# Designing a minibinder against RsfS

The binder covers a surface of the bacterial ribosomal silencing factor RsfS made of exposed strands, neighboring loops and a helical stretch. The starting design has two helices and 63 residues. All structures and effects here are computed rather than measured, with each outcome drawn from comparing predicted interfaces.

Target sequence: MTTTRKTPPEGEELARLIALCLDEGKAEEVVALDLRGIAAMSDYFVIASGVTENHVRALCERIERDLAPRGAKPLHREGLETWNWVLLDYFDVVVHIFRRPVRRYYDLERLWGDAPALELGL

Starting binder: SKEEMLRRMEEELAEKEEKSFRRFLRALEEGGEVEEIEEAEEEFDYSKLGSRGFDYLIEKLRR

The predicted pose of the binder on its target:
């Protein structure tokens, strides 16, 4: 039995939509990690870099603007005071938008280095 | 495993804190300011970074 598609995007579909939003906003190094089957707090991470604080802010606003009409709203947000590391928790997908040096500093990709990356075709 | 990932995350946080503490101790021993440590390719002031994003991820994983 398959469900009709009338619900907000979730899972891999949501991760790919967010990655597309980030790419359209000119984010750098957009990566989606598949964390299923690994010890993690969500099914996917989507990680990208912004060039400036204003760019990070614009990327965050773009995601929320594009996803709200689809019925997806973040459960939690962090980093909106500084724009160095924005975290948007969409439950099964956690989005990370970093300033470039901050991404290198925290290096979440190393912590979840066993996770395969989705092929995004961007 | 979940416990292993939590340990790794907590170790990463502790290592970052240890680096800051060692820089502080060096300054005390030499009686001067800690000069810029030669780190490759950064002008970014990491002392302004909070750990709130990292703490959130830890708490979410613990749940």
């Amino acid at each position: 039995m398959t469900t009709t598609r009338k619900t907000p995007p979730e899972g891999e579909e949501l991760a790919r939509l967010i990655a597309l939003c980030l790419d359209e906003g000119k984010a750098e190094e957009v990566v989606a990690l598949d964390l299923r089957g690994i010890a993690a707090m969500s099914d996917y991470f989507v990680i990208a870099s912004g060039v400036t604080e204003n760019h990070v802010r614009a990327l965050c606003e773009r995601i929320e603007r594009d996803l709200a009409p689809r019925g997806a709203k973040p459960l939690h947000r962090e980093g909106l005071e500084t724009w160095n590391w924005v975290l948007l928790d969409y439950f099964d997908v956690v989005v990370h938008i970093f300033r470039r040096p901050v991404r290198r500093y925290y290096d979440l990709e190393r912590l979840w280095g066993d996770a395969p990356a989705l092929e995004l075709g961007l | 495993s979940k416990e292993e990932m939590l340990r790794r995350m907590e170790e990463e946080l502790a290592e970052k804190e240890e680096k800051s503490f060692r820089r502080f101790l060096r300054a005390l021993e030499e009686g001067g300011e800690v000069e810029e440590i030669e780190e490759a390719e950064e002008e970014f002031d990491y002392s302004k970074l909070g750990s709130r994003g990292f703490d959130y991820l830890i708490e979410k994983l613990r749940r």

Edits are always in the binder. Each mutant is compared with the reference, the best design so far, which changes only where stated.

## Alanine in place of Gly50

Q: What does an added methyl group in helix 2 do?

A: Predicted affinity increases, and this mutant becomes the reference. Glycine makes a backbone hydrogen bond to target Tyr106, whereas alanine packs against target Trp85 and Tyr106. The methyl probably fills space between the rings and may steady the helix.

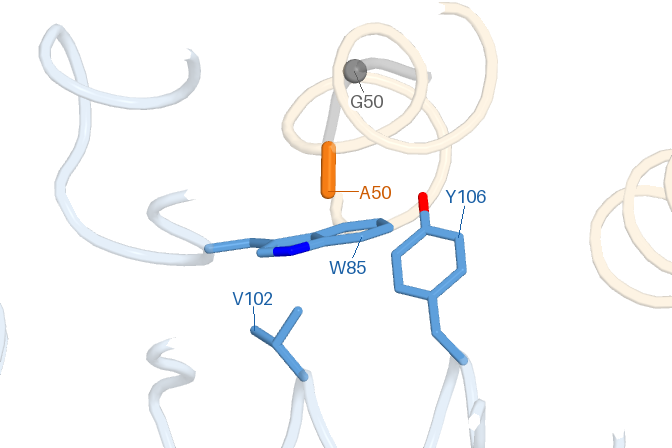
Alanine in place of Gly50 near target Trp85 and Tyr106, with the old residue gray, the new orange and the target's blue. Here and below, any dashes link polar atoms that lie close in one sampled model; only those that persist from model to model count as bonds in the text.

## Lysine in place of Met9, leucine in place of Lys60

Q: What if helix 1 gains a charge and helix 2 loses one?

A: Predicted affinity is much lower, with no reliable pose. In the reference, Met9 packs against target Met41 and Trp112, and Lys60 forms a salt bridge with target Asp89. Charging the greasy contact or removing the bridge could be responsible.

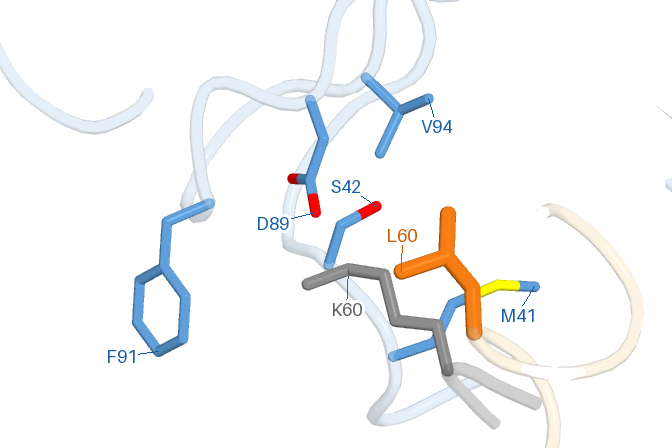
Leucine in place of Lys60, near target Met41 and Asp89.

## Isoleucine in place of Glu17, tryptophan in place of Glu43

Q: How does trading one acid on each helix for a hydrophobic residue fare?

A: Predicted affinity decreases. Position 17 loses its faint touch on target Tyr105, while Trp43 keeps that partner and adds target Val102. Binder Tyr46, Ser47 and Phe54 lose packing, perhaps because the large ring shifts helix 2.

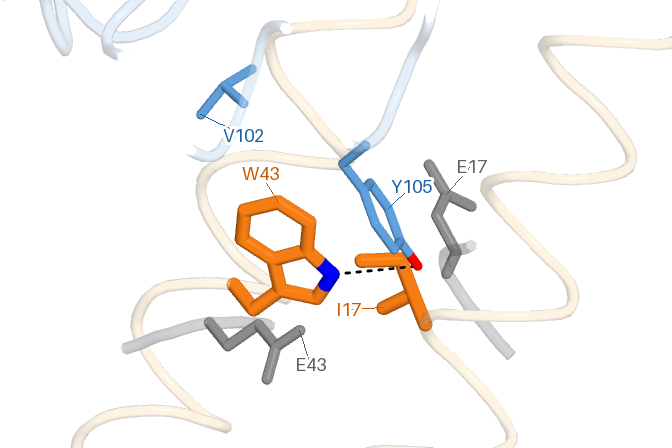
Tryptophan in place of Glu43 and isoleucine in place of Glu17, overlaid on the new pose near target Val102 and Tyr105.

## Methionine in place of Glu12

Q: Does the charge at this helix 1 position matter?

A: Predicted affinity is lower without it. Methionine still packs against target Leu111 but cannot keep glutamate's salt bridge to target Arg110, the likely cost.

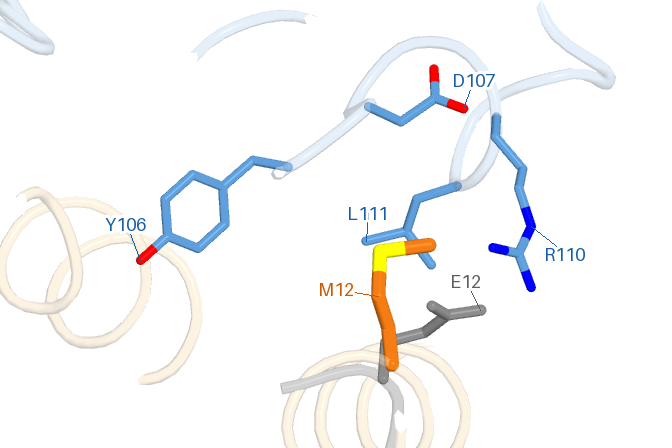
Methionine in place of Glu12, near target Arg110 and Leu111.

## Glycine in place of Tyr46, histidine in place of Tyr56

Q: What follows from shrinking two tyrosines in helix 2?

A: The mutant has lower predicted affinity. Glycine gives up tyrosine's packing on target Pro101, Val102 and Tyr105. His56 retains the hydrogen bond to target Asp89 but no longer packs against it. Either loss may contribute.

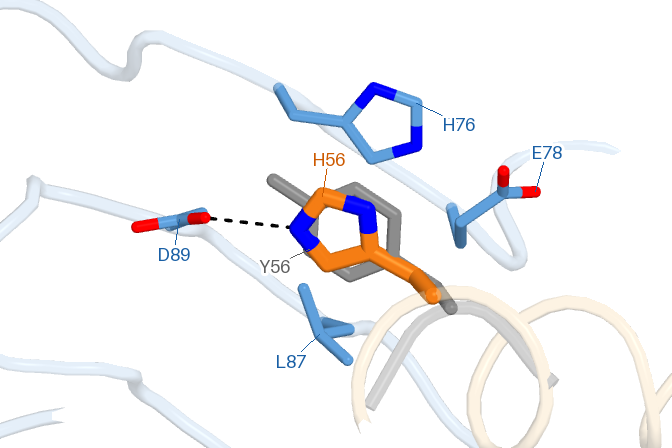
Histidine in place of Tyr56, near target His76, Leu87 and Asp89.

## Serine in place of Ala50, tyrosine in place of Leu57

Q: How do two new hydroxyl groups in helix 2 fare?

A: Predicted affinity decreases sharply, and the pose is uncertain. Both original residues pack against target Trp85, and Leu57 also meets target Met41, Leu87 and His96. This largely nonpolar patch may reject the polarity or tyrosine's bulk.

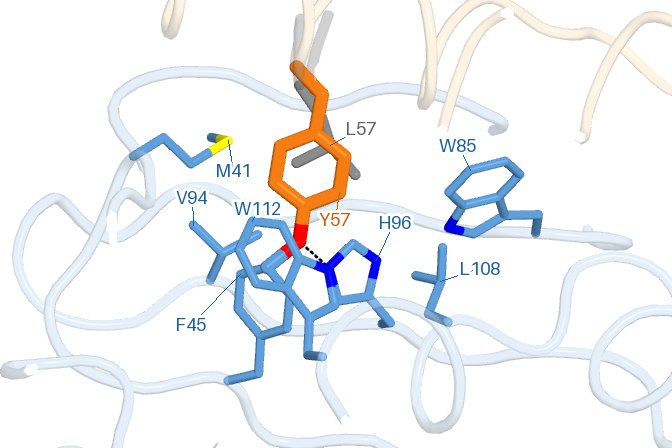
Tyrosine in place of Leu57, near target Met41, Trp85 and His96.

## Valine in place of Lys2, arginine in place of Ser47, histidine in place of Tyr56

Q: What comes of one edit early in helix 1 and two in helix 2?

A: Predicted affinity is far lower, and the binder cannot be placed reliably. Lys2 only grazes target Ala39, while Ser47 rests against target Tyr105, where arginine might crowd. His56 kept a pose earlier, so it is unlikely to be the whole explanation.

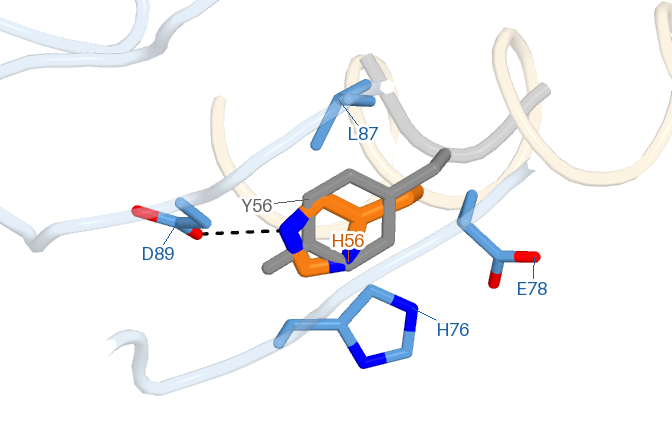
Histidine in place of Tyr56, near target His76, Glu78 and Asp89.

## Alanine in place of Tyr46, histidine in place of Lys60

Q: What do shorter side chains do at these helix 2 positions?

A: Predicted affinity decreases. Ala46 still touches target Val102 and Tyr105 but not Pro101. His60, shorter than lysine and mostly uncharged, keeps target Met41 but loses the salt bridge to target Asp89. Both changes plausibly hurt.

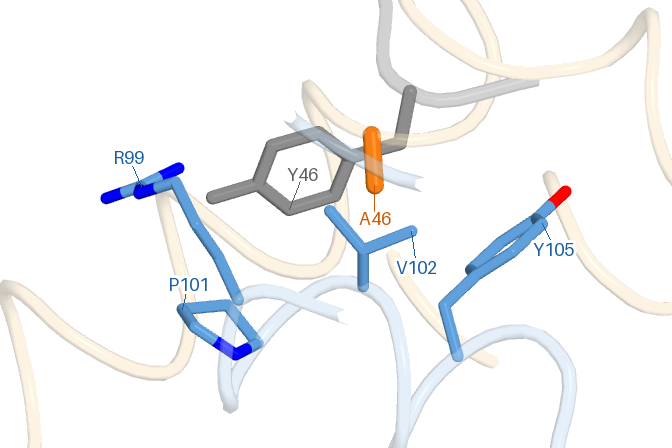
Alanine in place of Tyr46, near target Pro101, Val102 and Tyr105.

## Alanine in place of Ser20, phenylalanine in place of Glu43, isoleucine in place of Ser47

Q: What if polar residues on both helices become nonpolar?

A: Predicted affinity is higher, making this the reference. Ala20 turns a faint touch on target Tyr105 into a backbone hydrogen bond, Phe43 keeps packing on that ring, and Ile47 extends from it to target Tyr106. Nonpolar cover probably suits these tyrosines, though no edit is isolated.

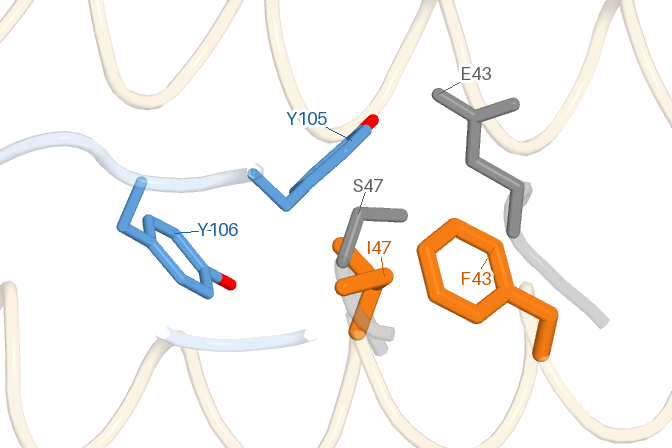
Isoleucine in place of Ser47 and phenylalanine in place of Glu43, near target Tyr105 and Tyr106.

## Isoleucine in place of Glu17, methionine in place of Tyr46

Q: How does an aliphatic replacement on each helix fare?

A: Predicted affinity increases greatly, and both edits enter the reference. Ile17 brushes target Tyr106 where glutamate had no lasting partner. Flexible Met46 packs against target Asn84 and Val102, as tyrosine did, and binder Leu57 gains target Leu108. These modest changes do not explain so large a gain.

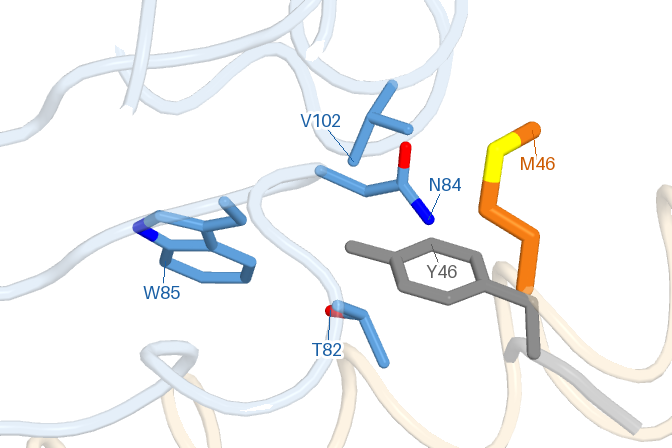
Methionine in place of Tyr46, near target Asn84 and Val102.

## Phenylalanine in place of Gly53, arginine in place of Lys60

Q: What does extra bulk in helix 2 do?

A: Predicted affinity is much lower, with no trustworthy pose. Gly53 skims target Glu78, Trp85 and Leu87, probably leaving little room for a ring. Arginine keeps the charge but may not reproduce lysine's bonds to target Asp89 and the backbone of target Phe91.

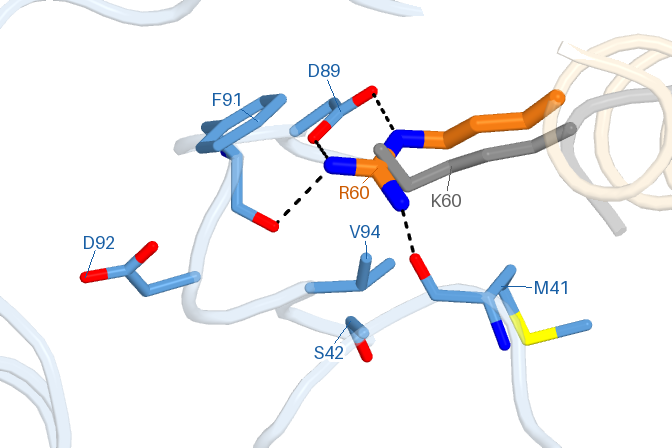
Arginine in place of Lys60, near target Asp89 and Phe91.

## Serine in place of Gly53

Q: What about a small polar group at this helix 2 position?

A: Predicted affinity decreases steeply, and the pose is again unresolved. The hydroxyl may lack a partner near target Trp85 and Leu87 in this design, but no contacts are available to confirm that.

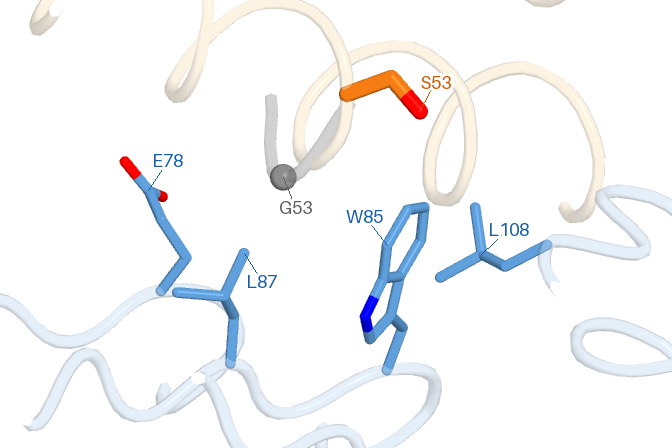
Serine in place of Gly53, overlaid on the earlier pose near target Glu78, Trp85 and Leu87.

## Glycine in place of Ser51

Q: What does removing this helix 2 side chain do?

A: Predicted affinity is essentially unchanged, so the reference stands. Serine hardly reaches target Tyr106, while glycine makes a backbone hydrogen bond to it. Glycine's weaker helix preference may offset that gain.

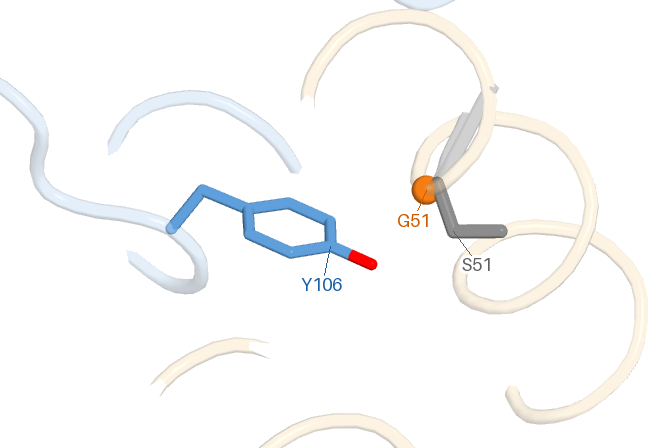
Glycine in place of Ser51, near target Tyr106.

## Leucine in place of Met46, valine in place of Ile47, aspartate in place of Leu61

Q: How do two conservative edits and a new charge in helix 2 fare?

A: Predicted affinity is far lower, and no dependable pose emerges. Leu61 packs against target Ala40 and Met41, which offer an acid little. Reshaping the contacts of Met46 with target Val102, or Ile47 with the target tyrosines, could also matter.

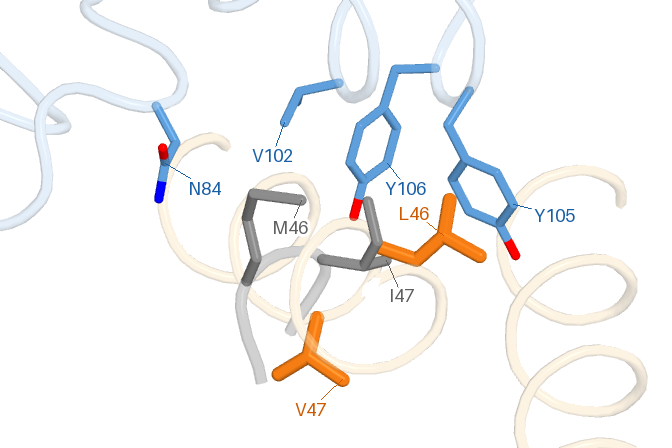
Leucine in place of Met46 and valine in place of Ile47, overlaid on the earlier pose near target Val102, Tyr105 and Tyr106.

## Aspartate in place of Leu49, serine in place of Gly53

Q: What do polar residues one turn apart in helix 2 do?

A: Predicted affinity increases, and the pair joins the reference. Leu49 only grazes target Thr82, whereas aspartate hydrogen-bonds to target Thr82 and Asn84. Ser53 bonds to the backbone of target Trp85 and packs against target Trp85 and Leu87. Since serine alone fared badly, Asp49 may hold the helix where the hydroxyl finds a partner. Aspartate alone is untested.

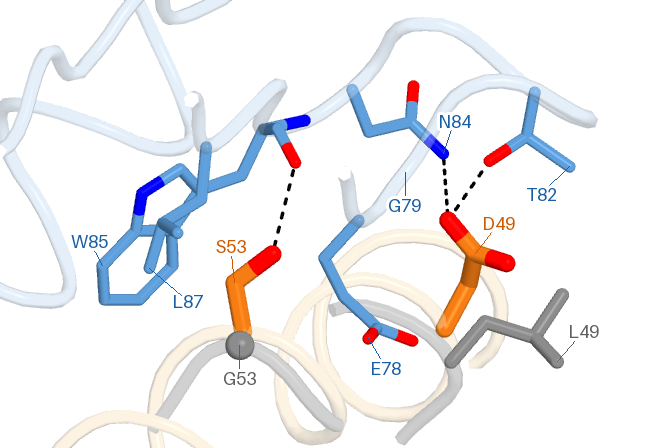
Serine in place of Gly53 and aspartate in place of Leu49, near target Thr82, Asn84 and Trp85.

## Tryptophan in place of Met5, isoleucine in place of Ser51, methionine in place of Leu61

Q: What comes of new hydrophobic side chains on both helices?

A: Predicted affinity decreases markedly. Trp5 keeps target Trp112 and adds target Ile38, Met61 adds target Ala39 to leucine's partners, and Ile51, like serine, scarcely meets target Tyr106. The contacts do not account for the loss.

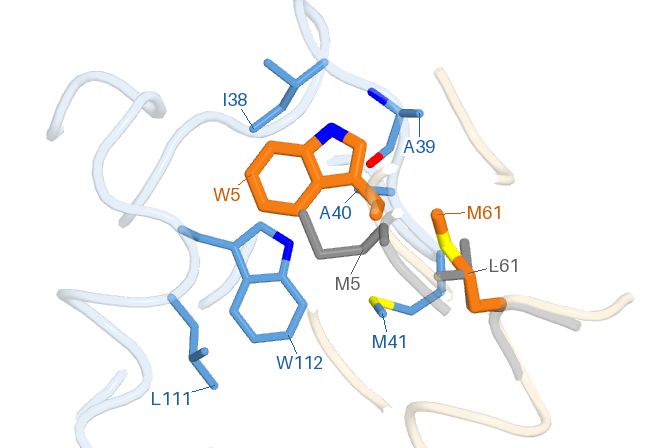
Tryptophan in place of Met5 and methionine in place of Leu61, near target Ile38, Met41 and Trp112.

## What the target wants

The best design carries Ile17, Ala20, Phe43, Met46, Ile47, Asp49, Ala50 and Ser53. Its interface is confidently modelled, and its predicted affinity is far higher than the starting design's.

Final binder: SKEEMLRRMEEELAEKIEKAFRRFLRALEEGGEVEEIEEAEEFFDMIKDASRSFDYLIEKLRR

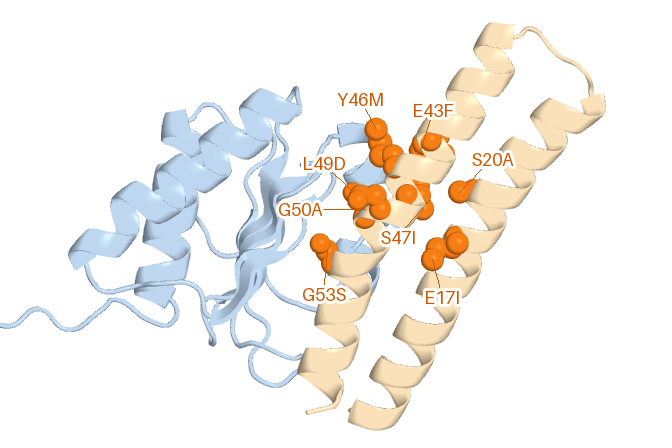
The final complex, with the target pale blue, the binder pale orange and side chains that differ from the start as orange spheres.

The predictions favor nonpolar cover for the target's helical stretch: binder Phe43 and Ile47 on target Tyr105, and binder Met46 on target Val102. Target Trp85 takes binder Ala50, Phe54 and Leu57, while target Met41 and Trp112 are covered by binder Met5, Met9 and Leu61.

Polar residues are favored where they have partners: binder Glu12 with target Arg110, binder Tyr56 and Lys60 with target Asp89, and binder Asp49 with target Thr82 and Asn84.

The predictions argue against removing the acid at binder position 12 or using Ser53 without Asp49. Less certainly, since these edits come in groups, they disfavor replacing binder Lys60, truncating position 46, adding bulk at 53 or 57, and placing charges at 9 or 61.